# Shaping a minibinder for a response regulator receiver domain

Our target is a response regulator receiver domain: MKVWAATRDSQVIDLLNTAIRMRWPNSGSLIVPDISDQEAPSQIKGCDLAIVDTCLDIVDANEIIHQIRRDSEVPVLALSNSKGDQGVTARALANGADDYIFKPVEIIELIFHIEAVAGIKHSARG

Our starting binder is a 71-residue miniprotein: QRLRDFDYEAYAEDPDFRDELEEFLDRGRDGFYAFRDTDPGYYDDEGYERMKRFLRKIDDEFFDLVRRRLQ

Computed backbone of the complex, before any changes:
Amino acid sequence: MKVWAATRDSQVIDLLNTAIRMRWPNSGSLIVPDISDQEAPSQIKGCDLAIVDTCLDIVDANEIIHQIRRDSEVPVLALSNSKGDQGVTARALANGADDYIFKPVEIIELIFHIEAVAGIKHSARG
Amino acid sequence: QRLRDFDYEAYAEDPDFRDELEEFLDRGRDGFYAFRDTDPGYYDDEGYERMKRFLRKIDDEFFDLVRRRLQ
Repeated sequence: MKVWAATRDSQVIDLLNTAIRMRWPNSGSLIVPDISDQEAPSQIKGCDLAIVDTCLDIVDANEIIHQIRRDSEVPVLALSNSKGDQGVTARALANGADDYIFKPVEIIELIFHIEAVAGIKHSARG
Repeated sequence: QRLRDFDYEAYAEDPDFRDELEEFLDRGRDGFYAFRDTDPGYYDDEGYERMKRFLRKIDDEFFDLVRRRLQ
């Protein structure tokens, strides 16, 4: 499994690398801390999952999600700071995110959300 | 945090670890999907908190599994 992840959160990065390697040992992550919406479509080609951290300050995460959804059927999992960010979560879903997780993220929580979003696609689409 | 001390690369290809992990995940996965399938409002505050408590419990059991392998 190949994961594309737009985030600068070192705890999220550590969690992604651990969870993915442990659950899917032939997998890897492309961590993109400095992403523009123009680069996302080319970088996502061949990836099985996109994770978009909505806490990015340098770009609009919703625009990144929108661009990914325009050019790809790759599942998108959004990360949010807290339940108080309900408006941010709703906009991420409206722009094409398939699901979301509120930080702090647990390793097993991440694995199950990935399986729910990508596992449905693996069993039905792939 | 707890994961930074775990050398997952040493165990990633160990078939015994992988078998135990899959059996463990199978049990937790059924509970997680039950929340998603039977509660269309699992995104609401109460449903989400129940799911988080369940997942945190599963995390604790997972680290017990890992600790056995570190011996």

Now the site. The target presents a helical face running from I107 to A116, flanked on one side by T18, M22 and R23, and on the other by the strand carrying Y100 and F102. The binder covers it with two helices and the adjoining loops.

Nothing here has been assayed: every structure and every effect on binding comes from a model. Each mutant is made from the best design so far, which we call the template, and is compared with it.

## The helices against the target's helical face

We begin with L55A in the binder's second helix, where the leucine rests against target E109 and F112. The mutant's grip on the target is predicted to tighten. Alanine leaves F112 and sits against E106 and E109, perhaps letting the helix settle more comfortably. L55A enters the template.

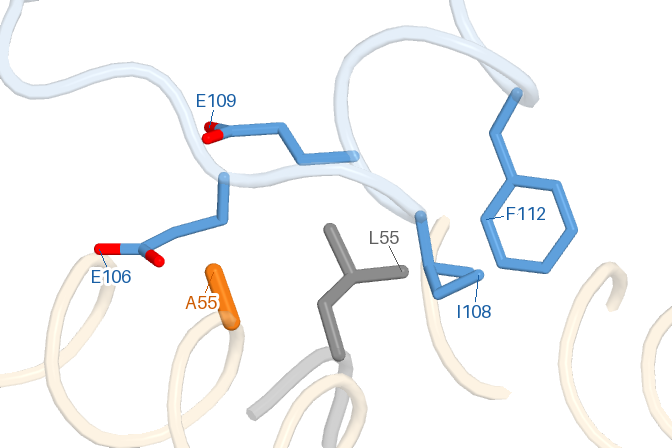
L55A beside target E106, I108, E109 and F112, with the old side chain gray, the new one orange and target residues blue. Only one of the repeated predictions is pictured each time, with dashes for its possible hydrogen bonds; the text goes by what most predictions agree on, which may be fewer bonds.

At the same position, A55I replaces that alanine, next to target E106 and E109, with a branched side chain. Against the template, the predicted advantage goes to the template. Isoleucine reaches only the same glutamates, so its extra greasy bulk seems to buy nothing. We keep alanine.

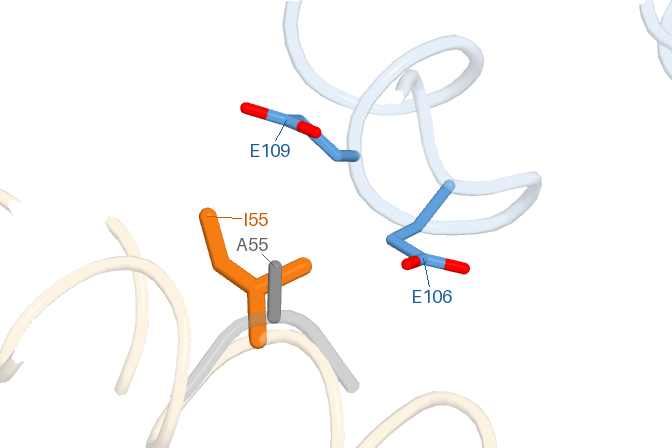
A55I with target E106 and E109.

Over in the first helix, D26S changes an aspartate that has no lasting contact with the target. Adding it should weaken binding. Serine finds no partner either, and although binder L25 loses touch with target I108, the local contacts offer no clear explanation. Aspartate stays.

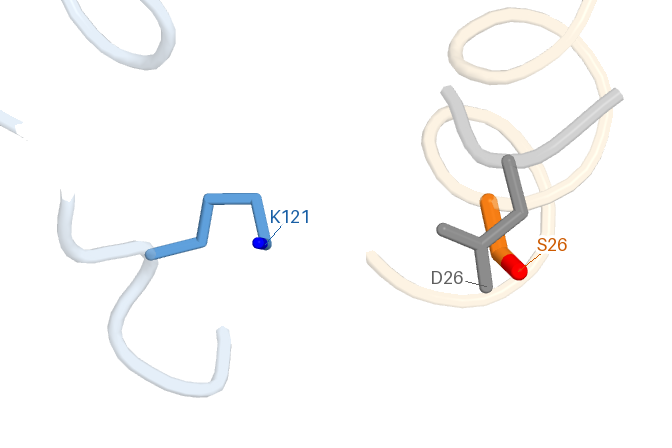
D26S with target K121.

Y33F removes a hydroxyl from a tyrosine that lies against target A116 and hydrogen-bonds to the backbone of F112. The modelled grip tightens greatly. The hydrogen bond is gone, but the ring now nestles against target F112, H113 and A116. Probably the hydroxyl constrained the ring, and this patch values close nonpolar contact more. We carry Y33F forward.

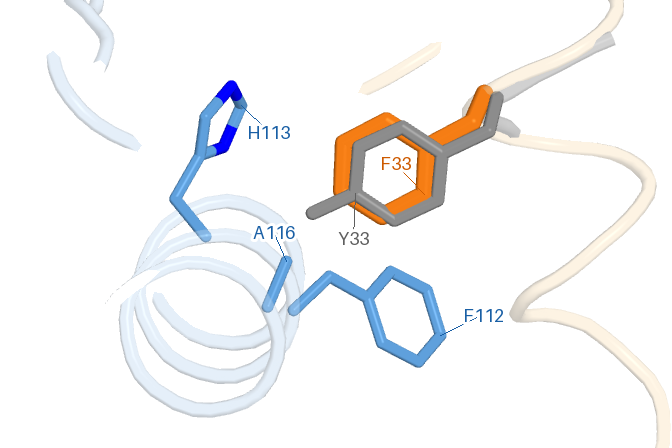
Y33F with target F112, H113 and A116.

Next is L25F, at a leucine tucked among target R23, I108, I111 and F112. In predicted binding, the template wins by a wide margin. The new ring loses F112, while binder F17 and L21 come away from target M22. It looks too bulky for the space and may prop the helix away. Leucine stays.

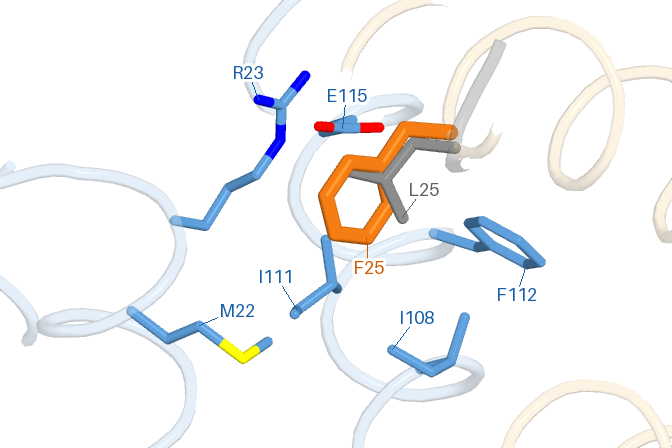
L25F with target M22, R23, I108, I111, F112 and E115.

## The N-terminal loop and the polar contacts

E9D shortens a glutamate in the binder's N-terminal loop that only grazes target R21. This swap is expected to weaken binding. Yet the aspartate forms a salt bridge with R21, so the contacts do not explain the loss; a new ion pair is no guarantee of improvement. The template is unchanged.

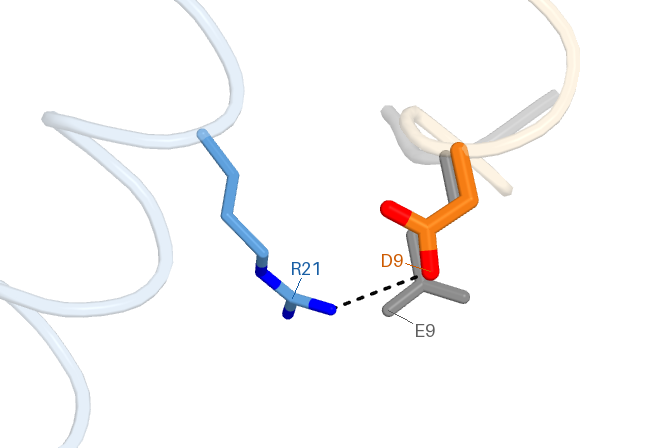
E9D with target R21.

Now consider D59N. This aspartate in the second helix sits near the like charge of target E106 and hydrogen-bonds to the backbone of I107 and I108. The predicted grip loosens sharply. Asparagine gains a hydrogen bond to E106 but loses the one to I108. Backbone NH groups are exposed at the start of a helix, and a carboxylate caps them well, which probably outweighs the nearby repulsion. We keep aspartate.

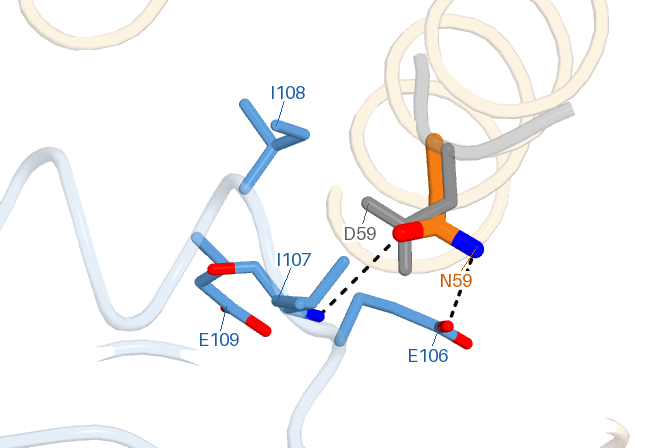
D59N with target E106, I107, I108 and E109.

E9D/E22D/R27E combines the loop swap, at the glutamate skimming target R21, with changes to first-helix residues that have no persistent partner. The computed comparison strongly favors the template. Binder D22 makes a salt bridge with target R23, while D9 and E27 stay unpaired, and binder F17 and L21 lose contacts with target M22 and R23. Those losses may matter, but we cannot blame any single swap. None is kept.

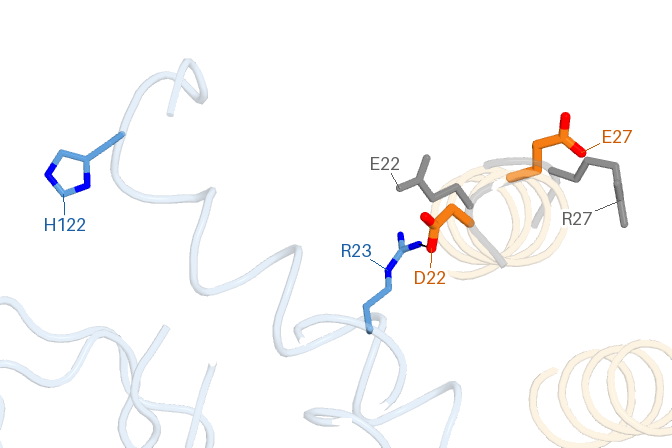
E22D and R27E with target R23 and H122.

E20A trims another first-helix glutamate that does not engage the target. Adding it should make essentially no difference to binding. Alanine makes no contact either, as we might expect for a position away from the interface. The template keeps its glutamate.

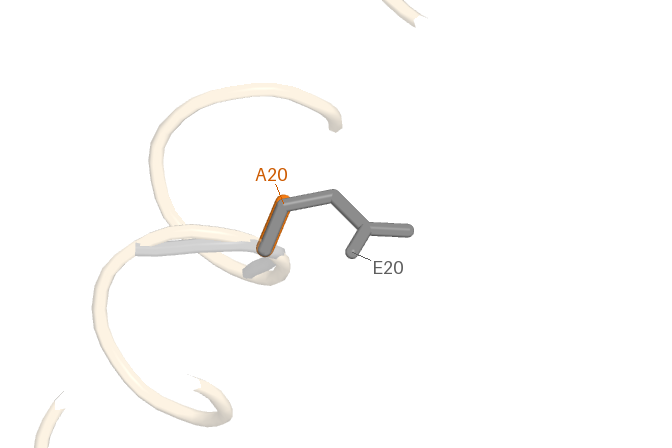
E20A, with no target residue near enough to draw.

## Around target M22, Y100 and F112

In E9D/G28E/F62L, the binder's E9 starts out brushing target R21, G28 just reaches target F112, and F62 leans on target M22 and I108. The grip is predicted to tighten. D9 still only brushes R21, E28 rests against F112, and L62 retains M22 but gives up I108. The binder's N-terminus also gains contacts with target L15, T18 and M22.

Since E9D fared worse alone, the other swaps are likelier sources of the gain, but neither is isolated. All three enter the template.

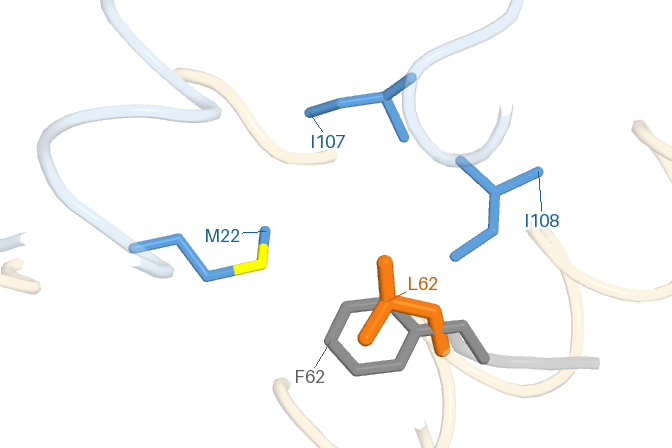
F62L with target M22, I107 and I108.

Y43M sits in the loop between the binder's helices. The tyrosine hydrogen-bonds to target Y100 and, through its backbone, to Q86. Against the template, the prediction is a tie. Methionine keeps the backbone bond and trades Y100 for contact with F102, apparently an even exchange. Tyrosine stays.

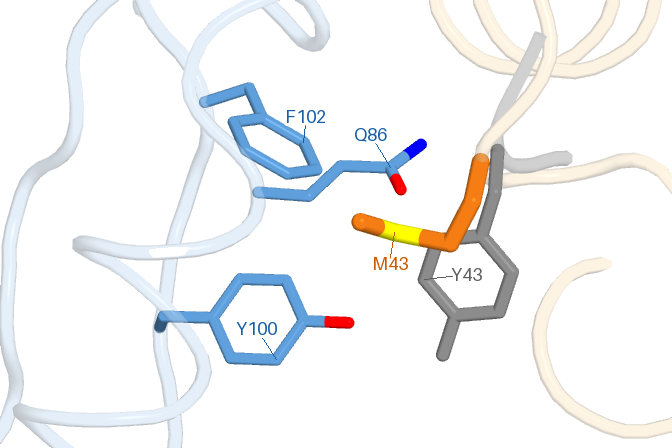
Y43M with target Q86, Y100 and F102.

Q1Y/F33S/Y43L touches separate parts of the site. Binder Q1 hydrogen-bonds to target D14 and T18 and touches L15; F33 covers target F112, H113 and A116; and Y43 bonds to target Q86 and Y100. Together, these swaps should make binding much weaker. Y1 and S33 hold no contacts, and L43 scarcely reaches Q86. Losing the ring at 33 is a plausible cause, though the other losses could contribute. We keep none of them.

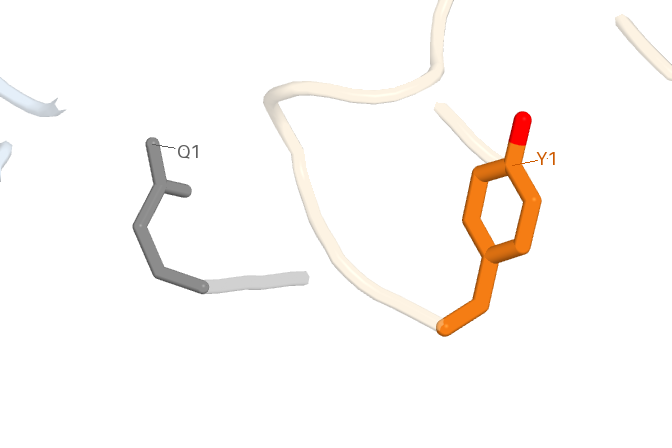
Q1Y, with the old binder laid onto the new pose and no target residue near enough to draw.

R29G removes a first-helix arginine that lies along target F112 and forms a salt bridge with E115, close to the like charge of R23. The modelled grip loosens. Glycine has only a glancing contact with F112, and binder D59 loses its bonds to the target backbone. The arginine probably earns its place through both length and charge, and glycine may also destabilize the helix. Arginine stays.

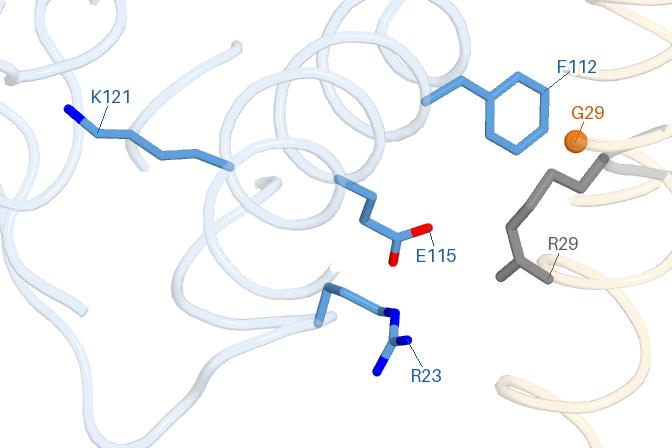
R29G with target R23, F112, E115 and K121.

Its neighbor comes next, with E28M, where the glutamate rests against target F112. The predicted advantage lies with the template. Methionine touches the same ring and adds no partner, so the contacts leave the difference unexplained. We keep glutamate.

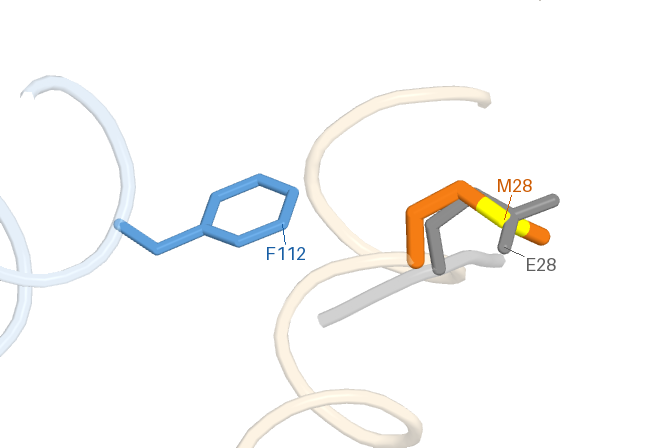
E28M with target F112.

## The loops and the target's strand edge

R4L/D37A/D39I replaces an arginine that forms a salt bridge with target D14, along with two aspartates that have no regular partner. Adding these swaps should leave binding about the same. L4 lies against target D14, L15 and T18, while A37 and I39 remain out of contact. Nonpolar contact may compensate for the lost bridge, although the combination could hide opposing effects. The template stands.

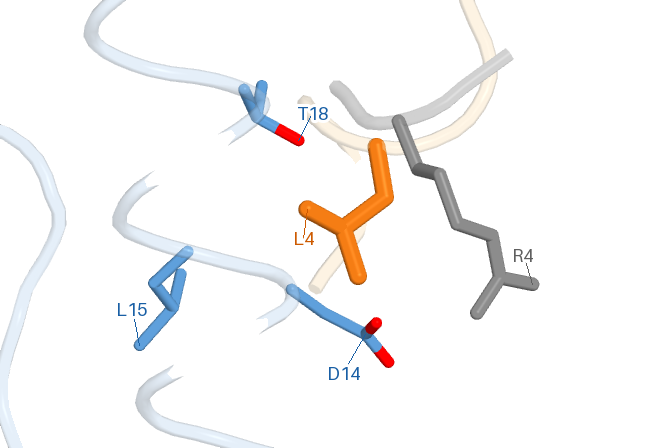
R4L with target D14, L15 and T18.

In F33T/Y42M/M51R, binder F33 starts against target F112, H113 and A116, Y42 against target Y100 and F102, and M51 without a stable contact. The grip is predicted to loosen greatly. T33 loses the whole patch, M42 keeps only Y100, and R51 finds no partner. As with serine, a small polar residue at 33 accompanies a large loss, which points to the ring without proving it responsible. These swaps are dropped.

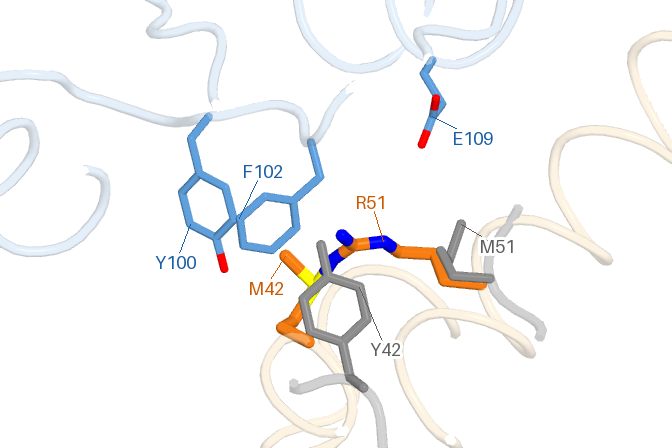
Y42M and M51R with target Y100, F102 and E109.

F6Q/A12G/A55K changes a phenylalanine that grazes target R21, an alanine touching target P25, and the alanine beside target E106 and E109. In predicted binding, the template comes out ahead. Q6 and G12 make no contacts, and binder R4 loses target D14. K55, however, forms a salt bridge with target E109 and hydrogen-bonds to the backbone of F102 and P104. The loop losses may outweigh those gains, or lysine may be too large here; this mutant cannot tell us which. The template is retained.

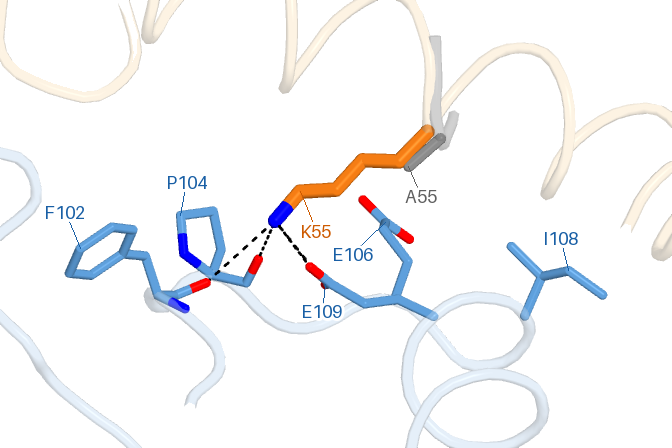
A55K with target F102, P104, E106, I108 and E109.

## The whole interface

The best design carries E9D/G28E/Y33F/L55A/F62L. It is predicted to bind far better than the starting design, with a confidently modelled interface.

Here is its sequence: QRLRDFDYDAYAEDPDFRDELEEFLDRERDGFFAFRDTDPGYYDDEGYERMKRFARKIDDELFDLVRRRLQ

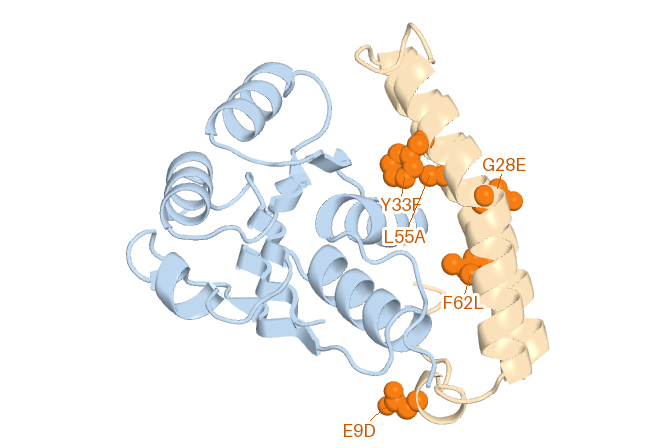
The final complex, with the target pale blue, the binder pale orange and the side chains that differ from the start as orange spheres.

So what does this target want? The predictions favor nonpolar cover around its F112. On the binder, that means phenylalanine at 33, lying across target F112, H113 and A116, and leucine at 25. They also favor arginine at 29, reaching target E115, and glutamate over methionine at 28.

In the second helix, they favor alanine at 55 and aspartate at 59, capping the target backbone at I107 and I108. Binder Y42, Y48 and K52 hold the edge around target F102, and L21 and L62 cover target M22, though none of these is tested alone. Positions 20 and 43 tolerate alanine and methionine, respectively.

The predictions argue against extra bulk at 25 or 55, a hydroxyl on the ring at 33, glycine at 29 and a neutral amide at 59. Small polar residues at 33 look risky too. Finally, they give no reason to chase salt bridges for their own sake: here, the fit of a side chain appears to matter more.